# Redesigning a nanobody against a CooT family nickel-binding protein

Target, from Desulfurococcaceae: MCVVRVAVRGRDNYWRYTLYLWLLEVKSVLEHELGEPLEIAVLDGDSEYPELIVEGKVVGEGIPGEEGYLIEILKKALLRIRSSEKAE

Starting nanobody (numbered sequentially, like the target): QVQLVESGGGLVQAGDSLRLSCAASGLGDHVIDHGWFRQAPGREREFVASIFLLLGKTYGTDSVKGRFAISRDNAKNTMYLQMNSLKPEDTAVYYCAAFQLGEGARLGRYWGQGTQVTVSS

Co-folded model of the target and the binder:
Amino acid sequence: MCVVRVAVRGRDNYWRYTLYLWLLEVKSVLEHELGEPLEIAVLDGDSEYPELIVEGKVVGEGIPGEEGYLIEILKKALLRIRSSEKAE
Amino acid sequence: QVQLVESGGGLVQAGDSLRLSCAASGLGDHVIDHGWFRQAPGREREFVASIFLLLGKTYGTDSVKGRFAISRDNAKNTMYLQMNSLKPEDTAVYYCAAFQLGEGARLGRYWGQGTQVTVSS
């Protein structure tokens, strides 16, 4: 069973918690579209605006704008990461 | 469709208290947080305090901790910000805000029109 690992890393503040809850809101939809379970973690860090981490790699910083779609950001990041790993 | 209406602002002296109210309508079932931001002239809008509806967790920016308290009356869909020990640097327009999942799974932040709080020394 492959588990997709996603994390938010930053200071313990409003912004980190907001991104974490946003991830929880999209979790089941993303799991259905990927056919894989997601594991979401919160990590402590020094940045005021959080870092979005997919499979151990930072793929974004800050809160995606209201024009952004978190699901699409995560799907594109995962595809790129997996393509890099396969090329090895 | 979402309406947030602030009230309770005014002119007060340093050390006074004020209670801001935000009446909400049109919010859906997926409201993430309900909170307050503020903007002083010539400055960027900054986060003040928020309550997350699902888990009841609250956050407040460092400059207001111990002085401001956020609460919510779920029956009235109304949120309150109790502001104690007010300082001149708290002078700003205070905006009620809500963050929720919108139509088409878009995430959006909604704003009220603002209420002026002025604290004189």

All structures and binding outcomes here come from computation, not measurement.

## Mutant 1

The starting nanobody is the first template. The swap is Gly104 to Arg in CDR3, where glycine grazes target Tyr69. The predicted outcome is a gain in binding. Arg104 forms salt bridges with target Glu33 and Glu72 and packs against Ile71. Pairing with these acids probably outweighs repulsion from the target's nearby Lys75. This mutant becomes the template.

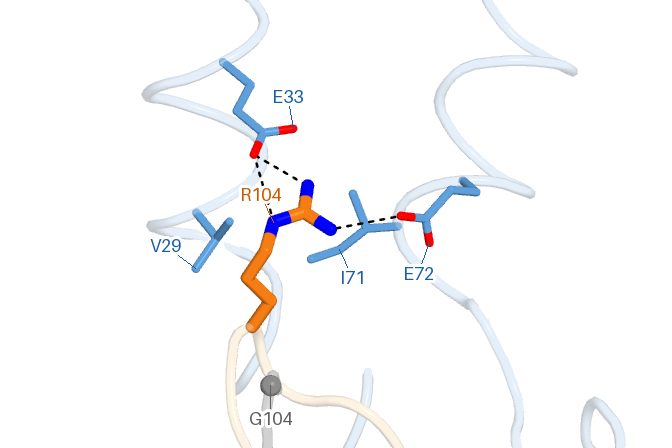
Gly104 to Arg, with the old binder overlaid on the new pose: old residue gray, new orange, and target Val29, Glu33, Ile71 and Glu72 blue. Each close-up shows one of several predicted models, with close polar atoms joined by dashes; the text goes by what most predictions agree on, which may be fewer bonds.

## Mutant 2

Asp33 to Trp in CDR1 comes with Ser50 to Met in CDR2. Both original residues touch target Tyr14, and Asp33 hydrogen-bonds to it. The mutant is predicted to be far less able to bind, so the template stays. No reliable pose emerges; the larger side chains may crowd the tyrosine.

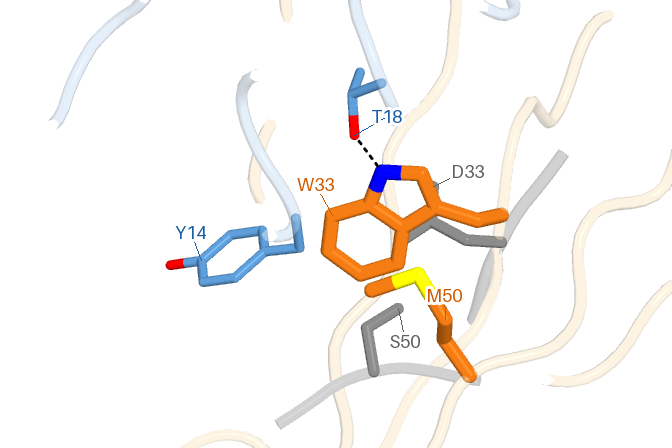
Asp33 to Trp and Ser50 to Met, with target Tyr14 and Thr18.

## Mutant 3

The swaps are Phe52 to Leu and Tyr59 to Ser, both in CDR2. Phe52 covers target Tyr14, Tyr17, Thr18 and Leu21; Tyr59 hydrogen-bonds to target Asp12 and lies against Asn13, Tyr14 and Tyr17. Predicted affinity turns out much lower, and both are dropped. The binder's placement becomes uncertain, plausibly because smaller residues cannot replace the broad ring surfaces.

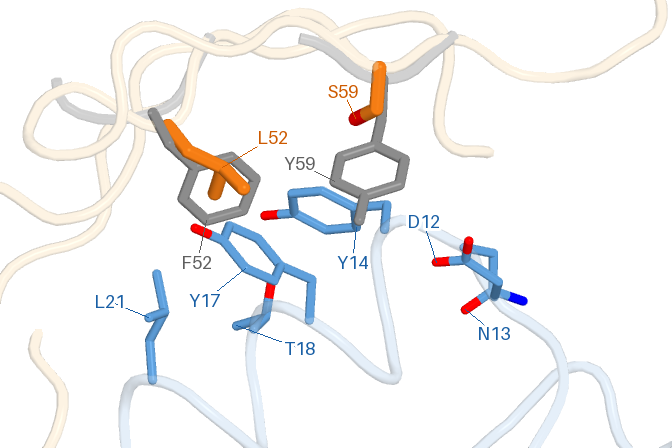
Phe52 to Leu and Tyr59 to Ser, overlaid on the template's pose, with target Asp12, Tyr14, Tyr17 and Leu21.

## Mutant 4

Lys57 to Gly removes a CDR2 side chain resting on target Tyr17. What follows for modelled binding is impairment, so Lys57 stays. Glycine makes no lasting contact, although binder Leu55 now reaches target Leu21. Lysine's long hydrocarbon stem probably gives the tyrosine useful cover.

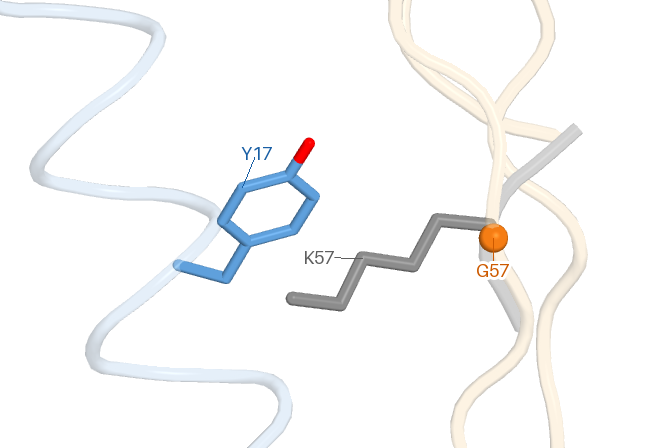
Lys57 to Gly, with target Tyr17.

## Mutant 5

His30 to Arg and Ile32 to Leu both lie in CDR1. His30 has no stable target contact, while Ile32 touches target Leu21. Against the template, the computed result is a gain. Arg30 forms a salt bridge with target Glu25 and Leu32 keeps the Leu21 contact, though binder Asp62 loses its bridge to target Arg11. The new charge pair may help, but neither swap is tested alone. Both enter the template.

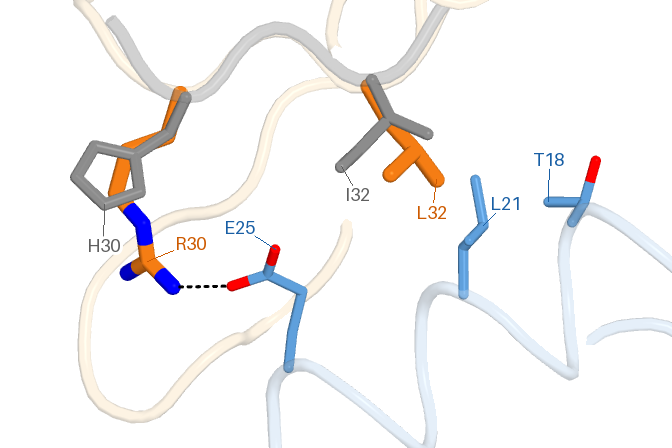
His30 to Arg and Ile32 to Leu, with target Thr18, Leu21 and Glu25.

## Mutant 6

Phe52 to His alters the ring over target Tyr14, Tyr17, Thr18 and Leu21, while Leu107 to Tyr alters the CDR3 residue against target Trp22. The mutant is expected to bind far less well and is set aside. It has no dependable pose. Histidine may be too polar for its patch, or tyrosine too bulky.

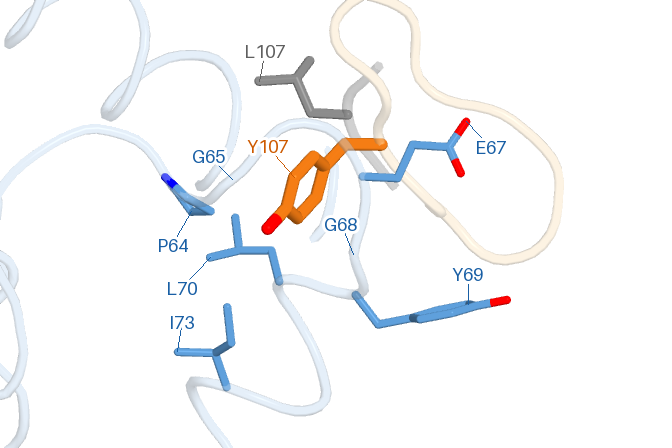
Leu107 to Tyr, with target Pro64, Glu67, Tyr69, Leu70 and Ile73.

## Mutant 7

Asp33 to Ala removes a hydrogen-bond partner of target Tyr14, and Gly108 to Phe enlarges a CDR3 position that brushes target Glu66. Computed affinity falls sharply, leaving the template unchanged. Ala33 loses steady contact, Phe108 still only skims Glu66, and binder Phe99 now touches Tyr14. Losing a polar group at 33 may be costly, though Phe108 could also be responsible.

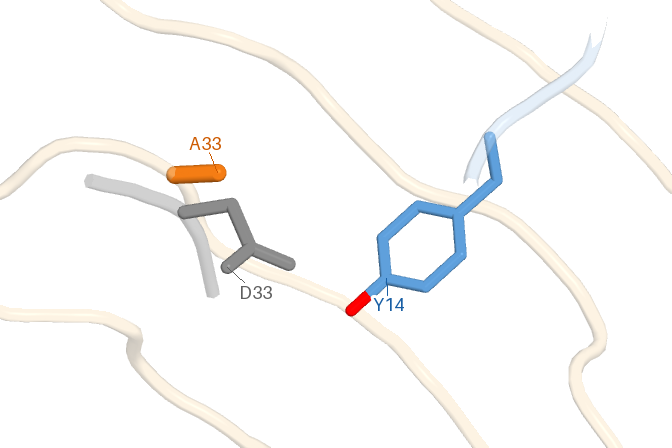
Asp33 to Ala, with target Tyr14.

## Mutant 8

Arg30 to Lys changes the salt-bridge partner of target Glu25, and Leu32 to Gln changes the residue against target Leu21. The predicted effect is severe impairment, and neither is kept. Both contacts survive, and framework Phe47 gains one with target Trp15. However, binder Phe99 leaves target Thr18, and binder Ala105 loses its backbone hydrogen bond to target Trp22 and its packing on Glu25. Changes in CDR1 may thus unsettle CDR3.

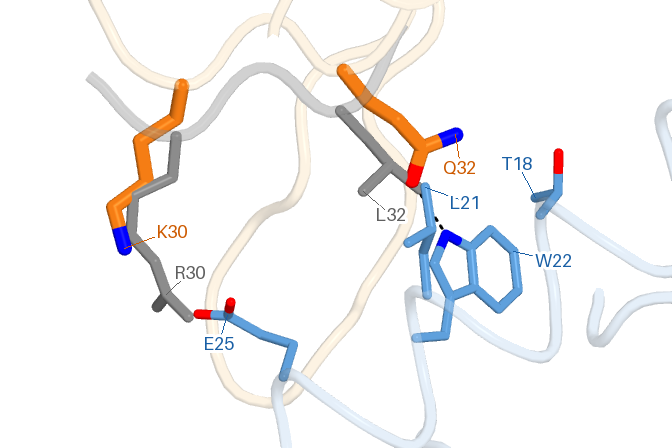
Arg30 to Lys and Leu32 to Gln, with target Thr18, Leu21, Trp22 and Glu25.

## Mutant 9

Leu107 to Glu replaces the side chain packed against target Trp22. The modelled outcome is a large loss, so leucine stays. Glu107 only grazes target Glu67 and Gly68. Binder Arg104 also lets go of target Ile71 and Glu72, and binder Ala105 stops packing on target Glu25. Trading a hydrophobic anchor for a negative charge beside an acidic loop probably dislodges CDR3.

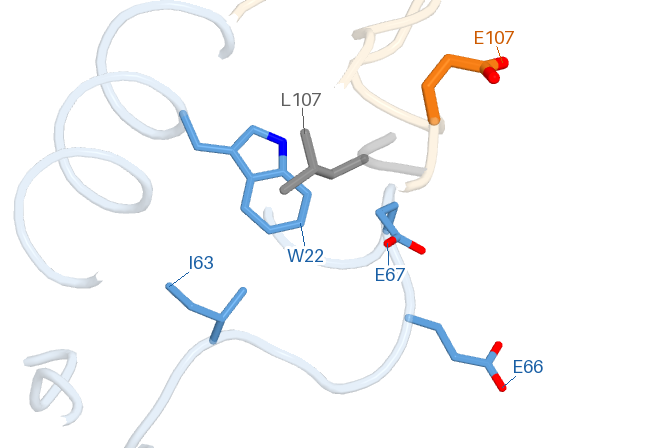
Leu107 to Glu, with target Trp22, Ile63, Glu66 and Glu67.

## Mutant 10

Lys57 to Glu reverses the charge beside target Tyr17. Arg109 to Lys changes a CDR3 residue that hydrogen-bonds to target Tyr14 and touches Glu66. This mutant is predicted to be much less able to bind and is discarded. No convincing pose is found. Glutamate may cover the ring poorly, or lysine may miss arginine's hydrogen-bond geometry.

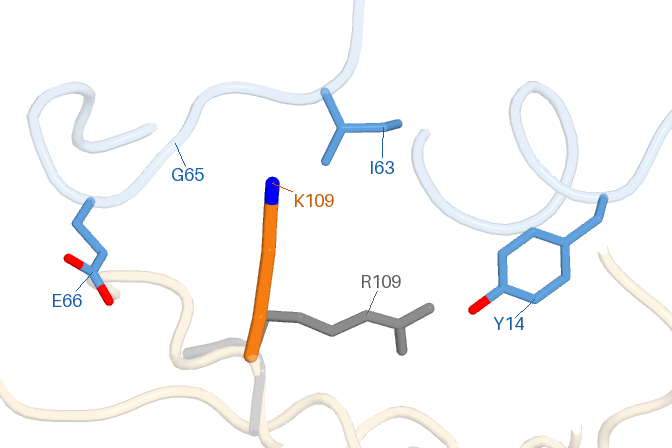
Arg109 to Lys, with target Tyr14, Ile63, Gly65 and Glu66.

## Mutant 11

Ser50 to Phe enlarges a residue touching target Tyr14, and Leu107 to Ile reshapes the one against target Trp22. Expected affinity is far lower, so the template stands. The pose is unresolved. A ring may not fit at 50, or isoleucine's branch near the backbone may spoil the packing.

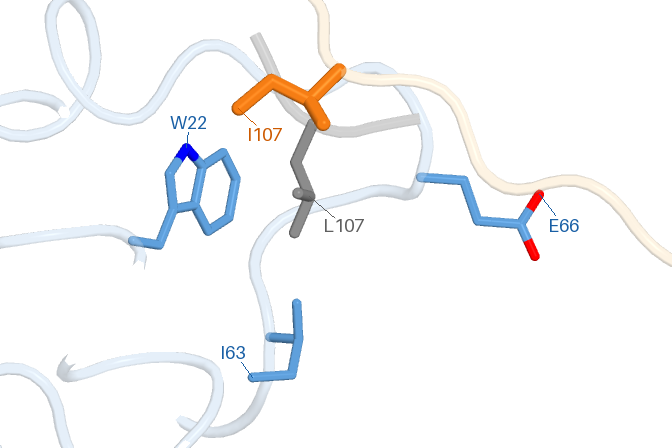
Leu107 to Ile, overlaid on the template's pose, with target Trp22, Ile63 and Glu66.

## Mutant 12

Asp33 to Asn removes the charge from a residue that touches and hydrogen-bonds to target Tyr14. The prediction is essentially no net effect on binding, and the template keeps aspartate. Asn33 hydrogen-bonds to target Thr18 instead, while binder Arg109 loses contact with target Glu66. Neither the charge nor this particular Tyr14 bond seems essential; a compact polar residue may suffice.

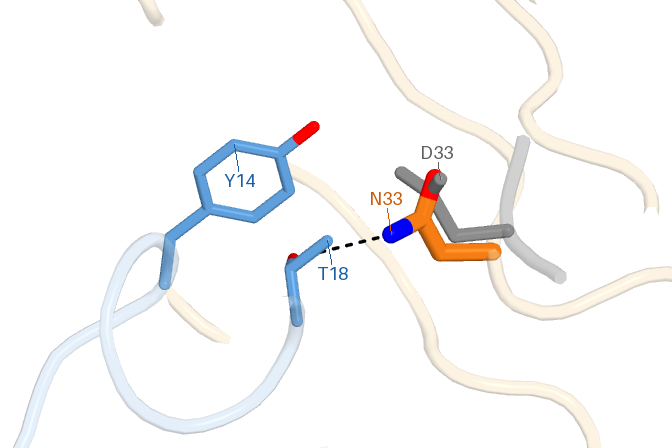
Asp33 to Asn, with target Tyr14 and Thr18.

## Mutant 13

Leu32 to Phe and Phe52 to Leu exchange side chains. Both positions touch target Leu21, and Phe52 also spans Tyr14, Tyr17 and Thr18. The computed outcome is a heavy loss, and the exchange is dropped. With no trustworthy pose, the cause is unclear, but a ring at 32 apparently cannot stand in for one at 52.

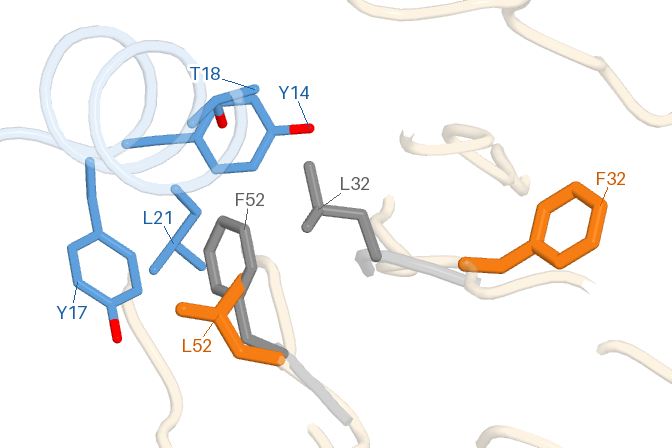
Leu32 to Phe and Phe52 to Leu, overlaid on the template's pose, with target Tyr14, Tyr17, Thr18 and Leu21.

## Mutant 14

Arg104 to Phe replaces the partner of target Glu33, Ile71 and Glu72, and Leu107 to Ile again changes the contact with target Trp22. The mutant is expected to bind much more weakly, so neither is retained. Its placement is uncertain. Phenylalanine cannot form salt bridges, although isoleucine may share the blame.

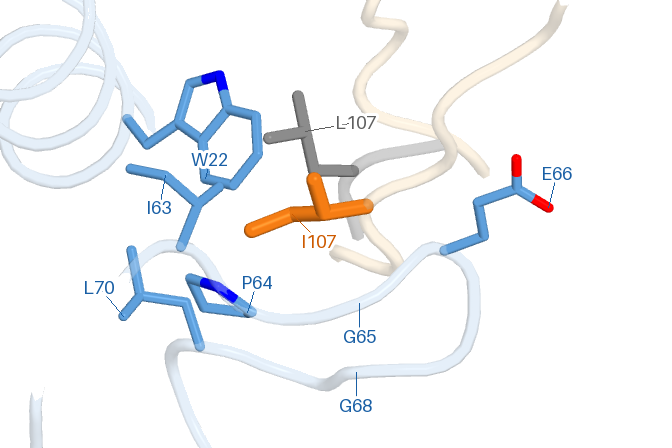
Leu107 to Ile, with target Trp22, Ile63, Glu66 and Leu70.

## Mutant 15

Phe52 to Tyr adds a hydroxyl to the ring over target Tyr14, Tyr17, Thr18 and Leu21. Arg109 to Ile replaces the residue that hydrogen-bonds to target Tyr14 and touches Glu66. Modelled affinity turns out far lower, and the template holds. No credible pose results. Isoleucine cannot supply that bond, and the hydroxyl may lack room.

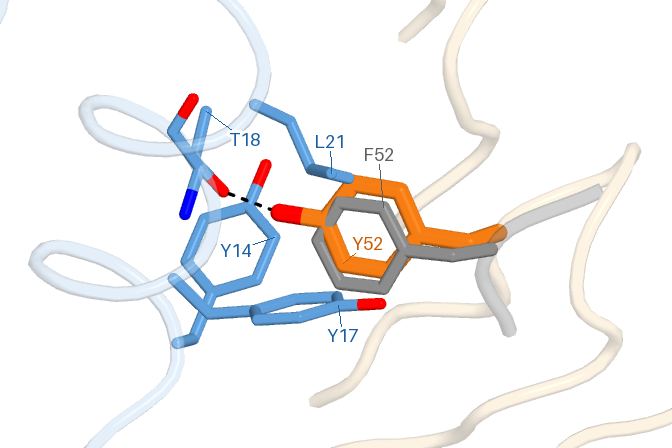
Phe52 to Tyr, with target Tyr14, Tyr17, Thr18 and Leu21.

## Mutant 16

Phe99 to Tyr and Gly108 to Arg both lie in CDR3, where Phe99 rests on target Thr18 and Gly108 brushes target Glu66. What follows for predicted binding is enhancement, and both are kept. Tyr99 still rests on Thr18 and Arg108 only skims Glu66, so the contacts do not explain the gain. Attraction to the acidic loop is possible, but neither swap is isolated.

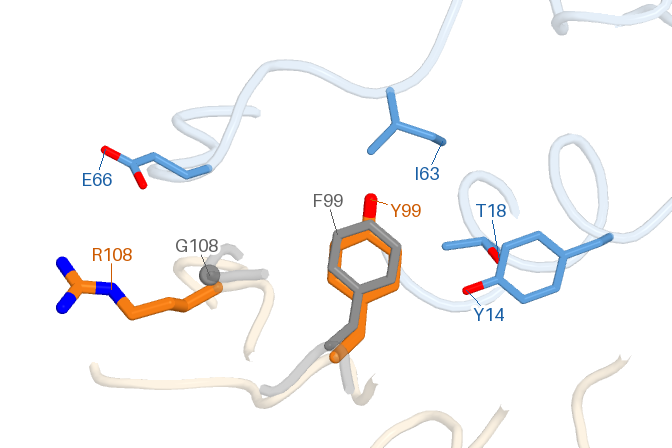
Phe99 to Tyr and Gly108 to Arg, with target Tyr14, Thr18, Ile63 and Glu66.

## The resulting design

Mutant 16 is the best overall, carrying Arg30, Leu32, Tyr99, Arg104 and Arg108. Its modelled interface is confident, and it is predicted to bind far better than the starting nanobody.

Final sequence: QVQLVESGGGLVQAGDSLRLSCAASGLGDRVLDHGWFRQAPGREREFVASIFLLLGKTYGTDSVKGRFAISRDNAKNTMYLQMNSLKPEDTAVYYCAAYQLGERARLRRYWGQGTQVTVSS

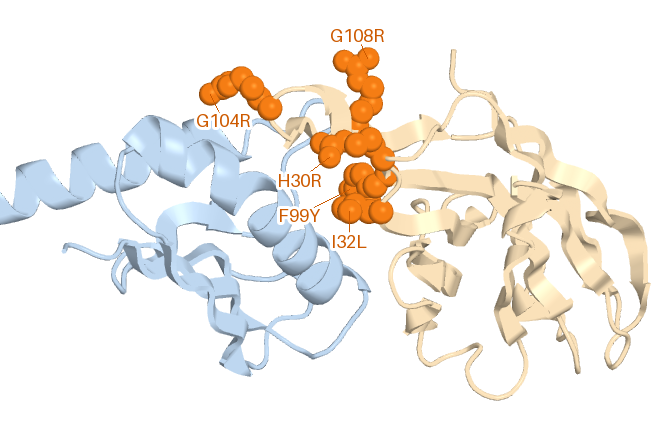
The final complex, target pale blue and binder pale orange, with side chains that differ from the start as orange spheres.

## What this target wants

The predictions favor close packing along the target helix from Tyr14 to Trp22. The binder supplies aromatic rings at 52, 59 and 99, leucines at 32 and 107, and lysine's long stem at 57, while framework Phe37 and Phe47 meet target Trp15 and Tyr14. Around Tyr14, they favor a small residue at binder position 50, Asp or Asn at 33, and a hydrogen-bonding Arg109.

They also favor positive charge facing the target's glutamates: binder Arg104 at Glu33 and Glu72, Arg30 at Glu25, and possibly Arg108 near Glu66.

The clearest things to avoid, each tested alone, are an acid at binder position 107 and removal of the side chain at 57. Bulk at 33 or 50 and replacements for Phe52, Tyr59 or Arg109 also accompany large predicted losses, but only in pairs of swaps, so their individual costs remain uncertain.